# Stepwise edits to a minibinder against a ribonuclease P protein

The target is the ribonuclease P protein component from Prevotellaceae.

Target sequence: MFPLRVVYLLTDQPDGDLQHVVPVKMMVSVSKRHFKRAVKRNRVKRQVREAYRQNKEIVVSSMADSPNRQLLLGFIWMSDELHDTDTVERSMQVLLKRVADKL

Starting binder sequence: QETKIERFERRAKKVVRLMQGDPNLKVDVFIIPDDDDDDDDFDILEEVEFTSGLIRLLESGSEEEVFDYDFDEKLAEKVSKLLEKVLELEKKQ

The predicted pose of the binder on its target:
């Protein structure tokens, strides 16, 4: 969902202490090809992280049925422009729902 | 036959396994399609960026559930070389 795309992995059995393994990890990537200035890239990263944090239950709840698996989400920024917070949040919600539907 | 999405997912899985040094690594790779096209077409730079992101996710030892990824040119170079190898092997079939 523009301005974001998501790639993801499902892995079996996290290493180490199972009590300290989070069910979902995410990262956000903003390429220099979209913004040469780090200030804009960091602004986008914060915006995407906040959108995820407010909506993460969509996928975290779906992982409750798979306690020995970990979901790894990569959010990739696709736009040469900044977007407002509502636009980014709507994109995040759509993407998380689509991921959850495939789980 | 195989969509461009399925092709990306298959190639990315092969590159991830090569980078991890484990041909039997149990991972499933997915990308969510764009709204406007059921069969997306990715350029080579996008494939490298997406695949590099997947590798960074696997290599993160952080207990944090949220982190930033700064594009790593050295990782991208390795991923690009491995992707070229995967493409070359496919042409021989």
């Amino acid at each position: 969902m523009f301005p974001l795309r998501v790639v993801y992995l499902l892995t079996d059995q996290p290493d180490g202490d199972l009590q300290h393994v989070v069910p979902v990890k995410m990262m956000v990537s903003v390429s220099k090809r979209h913004f040469k200035r780090a200030v804009k890239r960091n602004r986008v990263k914060r915006q995407v992280r906040e959108a995820y944090r407010q909506n993460k239950e969509i996928v975290v709840s779906s992982m409750a049925d798979s306690p020995n698996r970990q979901l790894l989400l990569g959010f990739i920024w696709m736009s040469d422009e900044l977007h407002d917070t509502d636009t980014v949040e709507r994109s995040m919600q759509v993407l998380l729902k689509r991921v959850a539907d495939k789980l | 036959q195989e969509t461009k999405i399925e092709r990306f997912e298959r190639r990315a899985k092969k590159v991830v396994r090569l980078m991890q040094g484990d041909p039997n690594l149990k991972v499933d790779v997915f990308i969510i399609p764009d709204d406007d096209d059921d069969d997306d077409d990715f350029d080579i730079l996008e494939e490298v960026e997406f695949t590099s992101g997947l590798i960074r996710l696997l290599e993160s030892g952080s207990e944090e559930e949220v982190f930033d990824y700064d594009f790593d040119e050295k990782l991208a170079e390795k991923v690009s070389k491995l992707l070229e190898k995967v493409l070359e092997l496919e042409k021989k079939q």

All structures and effects on binding described here are computed predictions, not measurements.

## 1. Val66Glu and Phe67Tyr

Both edits lie in the binder's second strand. Val66 rests against target Met26, Arg49 and Tyr52, while Phe67 contacts target Met26 and Met27 and pairs its backbone with Met26 and Val28. The double variant probably binds more strongly, according to the prediction, and becomes the running best.

Glu66 still touches target Met26 and forms a salt bridge with Arg53. Tyr67 keeps the Met27 contact and the backbone bond to Met26. An acid plausibly suits this basic patch, although neither edit is tested alone.

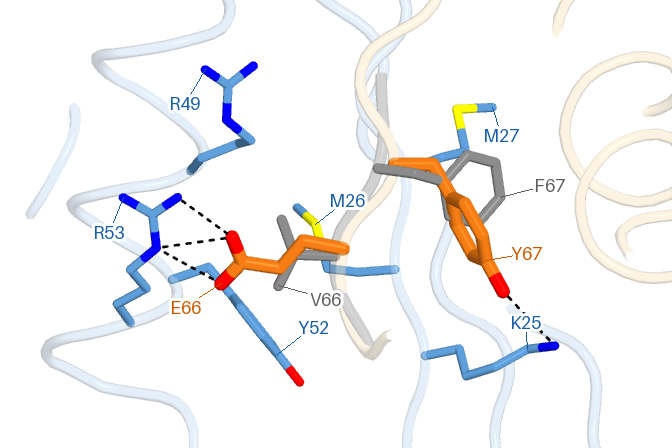
Val66Glu and Phe67Tyr near target Met26, Met27 and Arg53, with old side chains gray, new ones orange and target residues blue. Here and below, any dashes link polar atoms that lie close in one sampled model; the discussion ignores those that don't recur across predictions.

## 2. Ile5Arg

Ile5, in the binder's first helix, only grazes target Arg5. Variant Ile5Arg is predicted to be affinity-lowering and is set aside.

The new arginine finds no lasting partner on the target, and binder Asp35 loses its salt bridge to target Arg98. Added positive charge may be unwelcome near this basic surface.

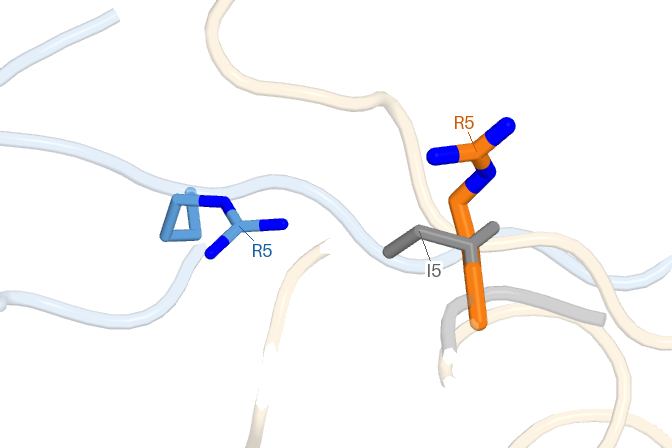
Binder Ile5Arg beside target Arg5.

## 3. Leu58Gly and Glu66Gly

Leu58, in the binder's second helix, contacts target Leu72, and Glu66 engages target Met26 and Arg53. With glycine at both positions, the predicted affinity declines sharply, and the running best stands.

The variant cannot be placed reliably on the target. Glycine removes both side chains and may loosen the helix and strand, but the share of each edit is unknown.

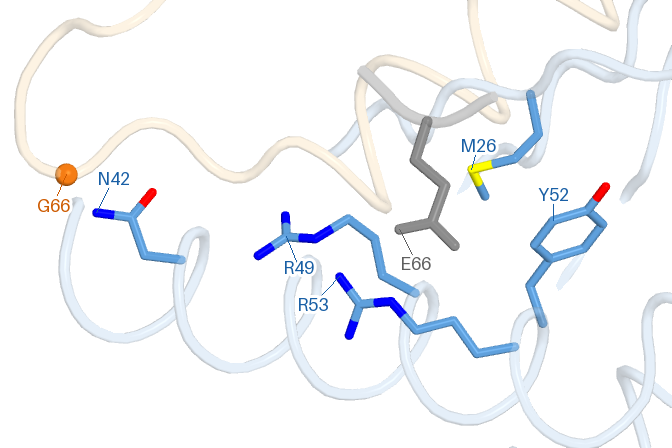
Glu66Gly near target Met26 and Arg53, with the variant overlaid on the earlier design's pose.

## 4. Phe42Gly and Glu49Asn

Binder loop residue Phe42 brushes target Arg5. Glu49, in the second helix, hydrogen-bonds to target Ser29 and forms a salt bridge with Arg33. Carrying Phe42Gly and Glu49Asn, the binder is expected to bind less readily, so neither is kept.

Gly42 has no stable target contact, and Asn49 only just reaches Ser29. The lost salt bridge is a likely cost, though a more flexible loop could also contribute.

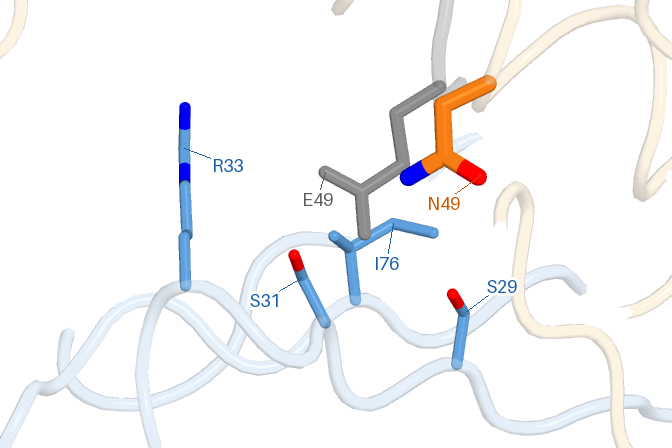
Glu49Asn near target Ser29 and Arg33.

## 5. Phe42Trp

This step changes only binder Phe42, the loop residue lightly touching target Arg5. Should Phe42Trp be made, recognition of the target is predicted to deteriorate, and the edit is dropped.

Trp42 lies more fully against Arg5, but the backbone of binder Ile32 loses its hydrogen bond to that arginine. The larger ring may disturb the arrangement around it.

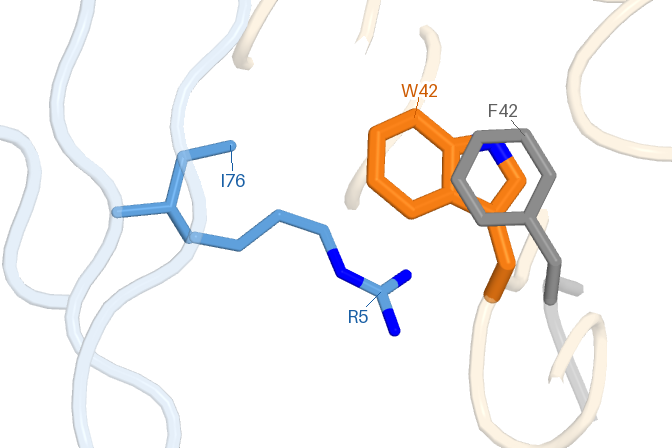
Phe42Trp near target Arg5 and Ile76.

## 6. Leu57Trp

Leu57, in the binder's second helix, sits against target Met26, Met27 and Leu72. As modelled, the Leu57Trp variant probably binds far less strongly, and leucine stays.

Trp57 additionally reaches target Lys25 and Leu73, while binder Phe8 and Val16 lose contact with target Val7 and Leu9, respectively. The bulky indole may prop the surfaces apart, gaining local contacts at the expense of others.

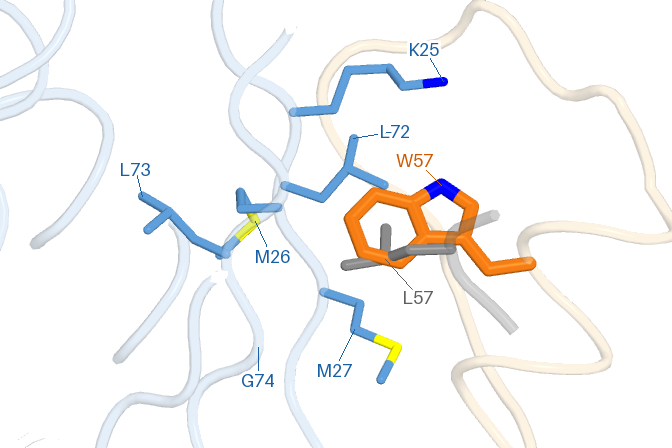
Leu57Trp among target Lys25, Met26, Met27, Leu72 and Leu73.

## 7. Leu54Tyr

Leu54, on the same binder helix, covers target strand residues Val7, Tyr8 and Leu9. Variant Leu54Tyr is computed to be strongly affinity-lowering and is not retained.

No dependable binding arrangement emerges. A long ring ending in a hydroxyl may fit poorly in this largely nonpolar site, though there are no contacts to confirm it.

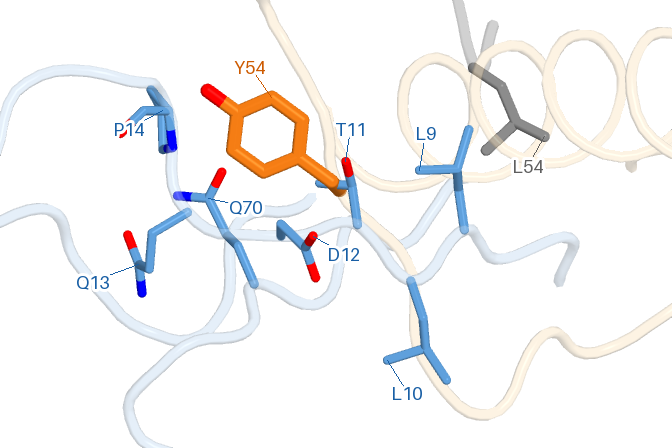
Leu54Tyr overlaid on the earlier design's pose, with target Leu9, Leu10 and Thr11.

## 8. Asp28Val and Glu65Val

Asp28, in the binder's first strand, pairs its backbone with target Leu10. Glu65, in the second, pairs with target Met26 and forms a salt bridge with Lys56. For the double valine variant, the modelled affinity declines steeply, leaving the running best unchanged.

Both pairings survive, and Val65 adds one with target Val28, but the salt bridge disappears. Removing two acids may weaken attraction to the basic target; their separate effects are unresolved.

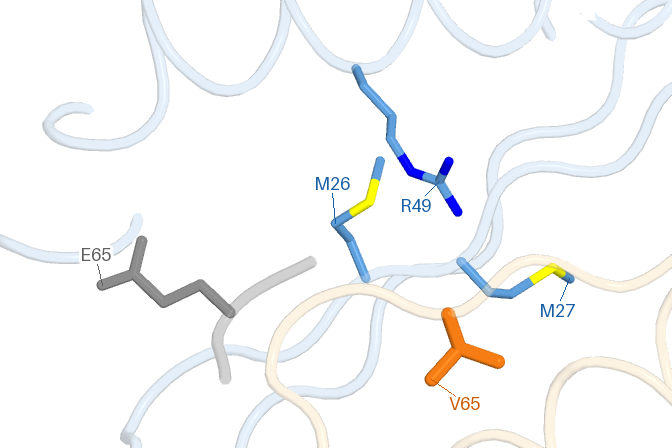
Glu65Val near target Met26, Met27 and Arg49, with the old binder overlaid on the new pose.

## 9. Glu46Phe and Leu57Glu

In the binder's second helix, Glu46 skims target Arg33 and Met78, while Leu57 contacts target Met26, Met27 and Leu72. With Glu46Phe and Leu57Glu, the binder is expected to bind much less readily, and both are discarded.

Its placement on the target becomes uncertain. Burying a carboxylate among methionine and leucine side chains is plausibly costly, but Phe46 may share the blame.

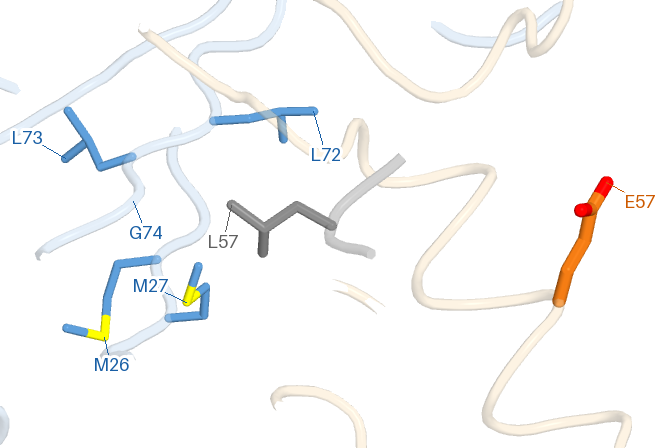
Leu57Glu near target Met26, Met27 and Leu72, with the variant overlaid on the earlier design's pose.

## 10. Asp34Met

Asp34 begins a run of aspartates in a binder loop and forms a salt bridge with target Arg5. Should Asp34Met be made, recognition is predicted to improve, and the edit joins the running best.

Met34 lies against target Phe2 and Arg5. Farther away, binder Glu64 gains a salt bridge with target Arg49 and contact with Arg53. Nonpolar packing may be worth more here than the original ion pair, although the distant changes could also help.

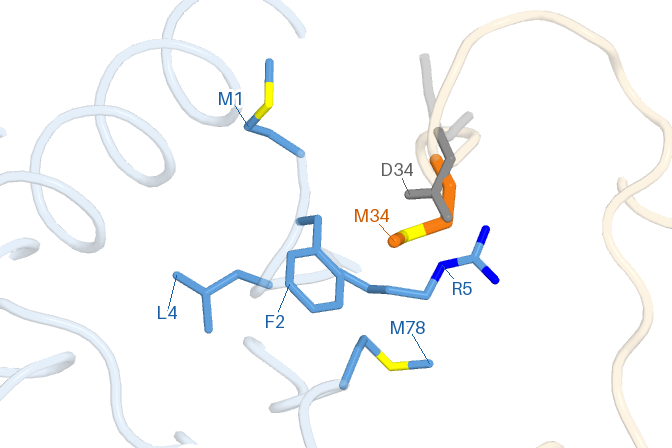
Asp34Met near target Phe2 and Arg5.

## 11. Glu63Asn

Glu63, just before the binder's second strand, touches target Val22 and pairs its backbone with Met26. The Glu63Asn variant is predicted to bind less strongly and is not carried forward.

Asn63 merely brushes target His20, Val21 and Val22, and binder Glu64 loses its contacts with target Met26, Arg49 and Arg53. The edit seems to unsettle the start of the strand.

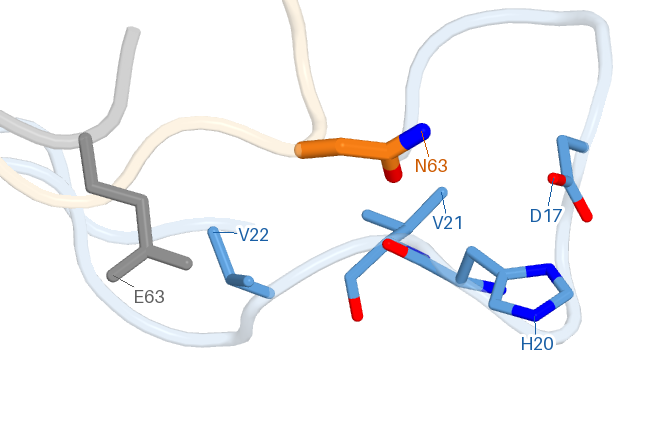
Glu63Asn near target His20, Val21 and Val22, with the old binder overlaid on the new pose.

## 12. Leu54Ile

Binder Leu54, lying over target Val7, Tyr8 and Leu9, is exchanged for its isomer. Variant Leu54Ile is modelled as strongly affinity-lowering, so the running best stands.

Ile54 keeps Val7 and Leu9 but misses Tyr8, and binder Phe8 and Val16 lose their hold on the same target strand. Branching next to the backbone probably spoils the fit even though size is conserved.

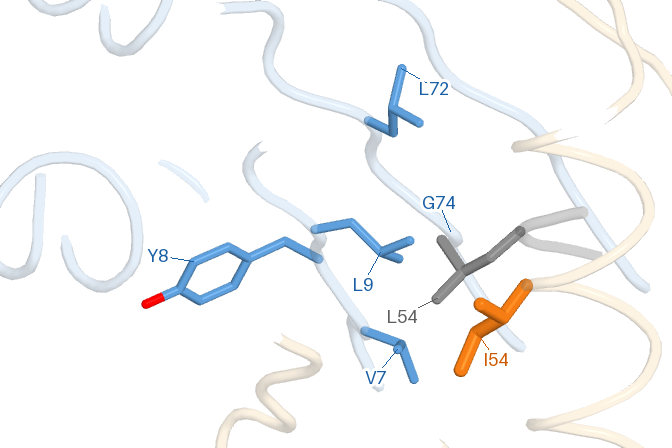
Leu54Ile near target Val7, Tyr8 and Leu9.

## 13. Leu54Val

The same binder leucine, in contact with target Val7 through Leu9, is now shortened. For the Leu54Val variant, the computed affinity falls markedly, and the edit is rejected.

Val54 makes only faint contact with target Leu9, and binder Phe8 and Val16 again disengage. Valine appears too short to span the gap between helix and target strand.

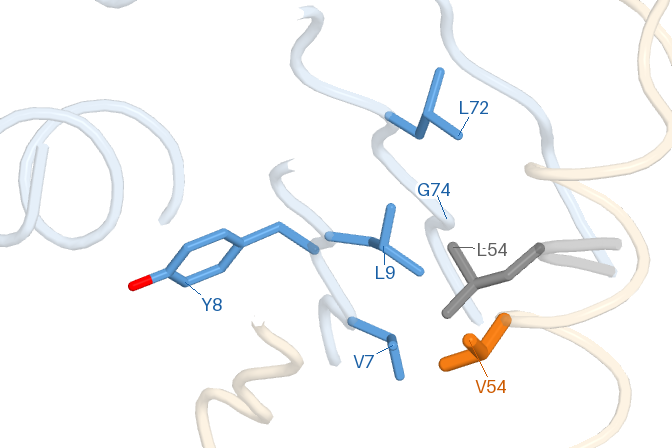
Leu54Val near target Val7, Tyr8, Leu9 and Leu72.

## 14. Val27Ala and Phe30Leu

In the binder's first strand, Val27 touches target Leu9, while Phe30 both rests on target Tyr8 and pairs with its backbone. Bearing Val27Ala and Phe30Leu, the binder is expected to bind far less readily; neither edit is kept.

Both new residues retain their partners, but binder Val16 and Val29 lose contact with target Leu9. Smaller side chains may thin the packing along the paired strands, with neither edit singled out.

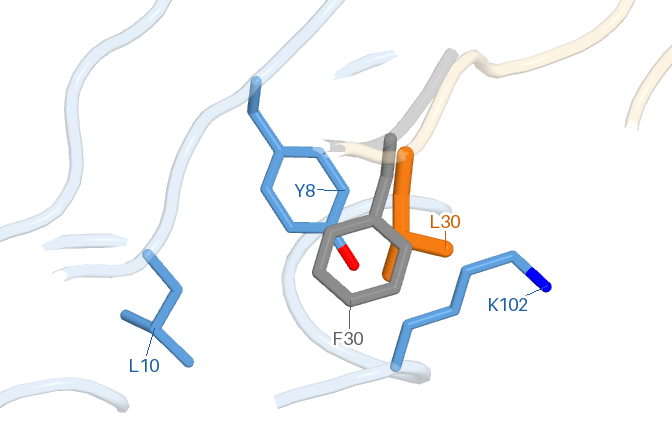
Phe30Leu near target Tyr8, Leu10 and Lys102.

## 15. Phe30Asp

Binder Phe30, the strand partner of target Tyr8, is here edited alone. Should Phe30Asp be made, recognition is predicted to deteriorate severely, so phenylalanine remains.

Asp30 keeps the pairing and packing and adds a hydrogen bond to Tyr8. However, the binder shifts, and its Phe8 and Val16 lose target Val7 and Leu9. A polar bond apparently cannot replace the ring's broad nonpolar surface.

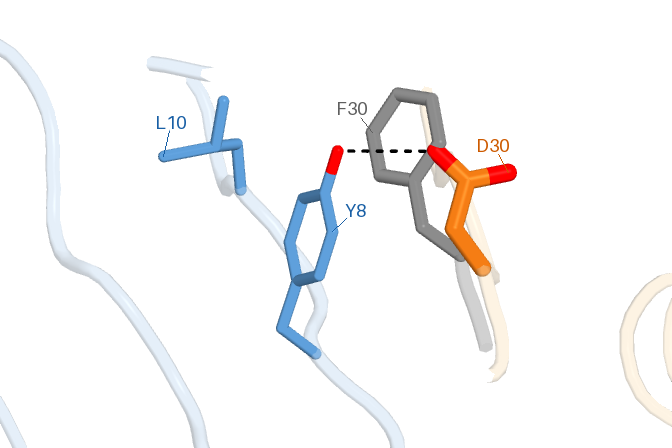
Phe30Asp near target Tyr8 and Leu10.

## 16. Leu54Phe

An aromatic ring replaces binder Leu54 over target Val7, Tyr8 and Leu9. The Leu54Phe variant probably binds less strongly, as modelled, and is set aside.

Phe54 keeps those contacts and also reaches target Met27 and Leu72, while binder Val16 and Ile32 lose target Leu9 and Leu95, respectively. The ring may fill the site with some crowding, which would fit a milder penalty than that of tyrosine, isoleucine or valine.

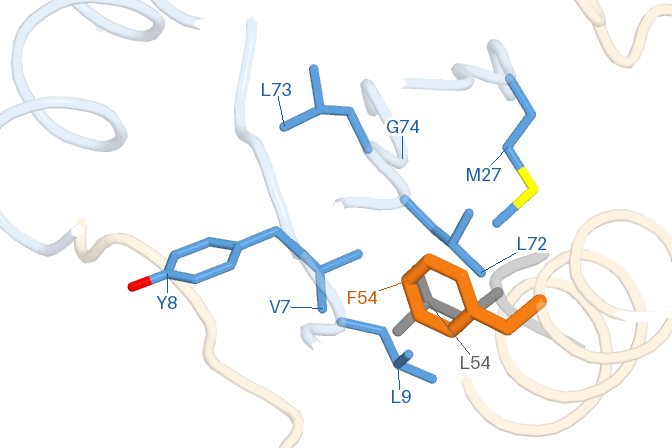
Leu54Phe among target Val7, Tyr8, Leu9, Met27 and Leu72.

## 17. Phe42Val

In the running best, binder loop residue Phe42 now leans on target Arg5. Variant Phe42Val is predicted to be affinity-enhancing and becomes the running best.

Val42 scarcely reaches Arg5, but the backbone of binder Asp41 gains a hydrogen bond to it. Binder Ile32 loses its own bond to that arginine, and Met34 leaves target Phe2. A compact side chain may let the loop settle around Arg5, though these mixed changes do not fully explain the gain.

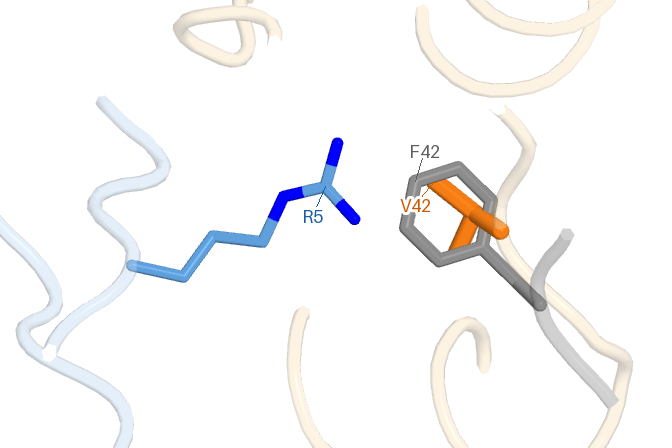
Phe42Val beside target Arg5.

## 18. Asp28Lys and Glu65Asp

Binder Asp28 pairs its backbone with target Leu10, while Glu65 now pairs with target Met26 and Val28 and touches Met27. For the Asp28Lys and Glu65Asp variant, the predicted affinity declines greatly, and neither edit is retained.

Lys28 keeps its pairing. Asp65 keeps Met26 and forms a salt bridge with target Lys56, but loses Val28 and Met27. The binder shifts, and its Met34 and Asp41 release target Arg5. Charge reversal, the shorter acid's poorer strand propensity, or both may be responsible.

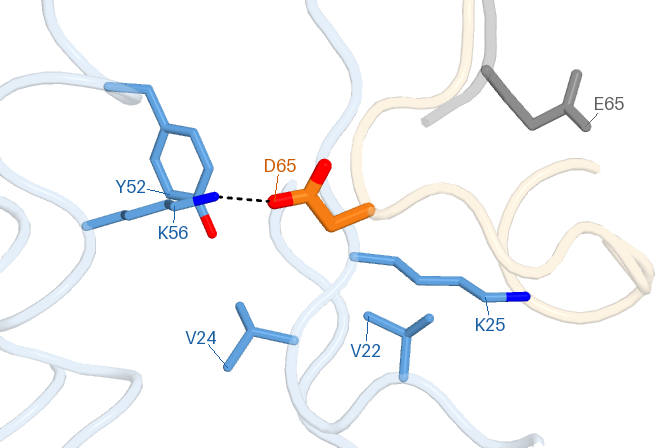
Glu65Asp near target Lys25, Tyr52 and Lys56, with the old binder overlaid on the new pose.

## The final design and the target's preferences

The best design overall comes from step 17 and carries Asp34Met, Phe42Val, Val66Glu and Phe67Tyr. It is predicted to bind far better than the starting design, with a confidently modelled interface.

Final binder sequence: QETKIERFERRAKKVVRLMQGDPNLKVDVFIIPMDDDDDDDVDILEEVEFTSGLIRLLESGSEEEEYDYDFDEKLAEKVSKLLEKVLELEKKQ

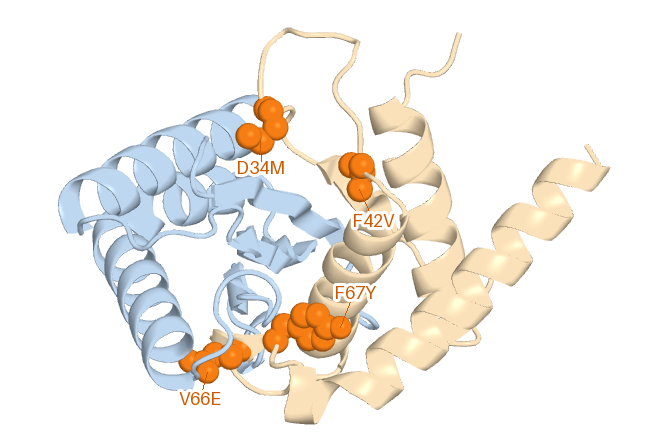
The final complex, with the target pale blue, the binder pale orange and side chains that differ from the start as orange spheres.

The predictions favor a binder that pairs with two target strands: binder Asp28, Phe30 and Ile32 with target Leu10, Tyr8 and Val6, and binder Glu63, Glu65 and Tyr67 with target Met26 and Val28. Ile32, never edited, also reaches the target helix at Leu95 and Val99. Closely fitted nonpolar side chains appear to carry the core. Leucine is preferred at binder positions 54 and 57, facing target Val7 to Leu9 and Met26, Met27 and Leu72, and phenylalanine at position 30, against target Tyr8.

Around this core, the predictions favor keeping binder glutamates at 49 and 63 through 66, several of which meet target Arg33, Arg49 or Arg53. Near target Arg5, they favor methionine at binder position 34 and valine at 42. They disfavor reshaping the core leucines, shrinking Phe30, enlarging residue 42 and adding positive charge at position 5, even where such an edit creates new contacts.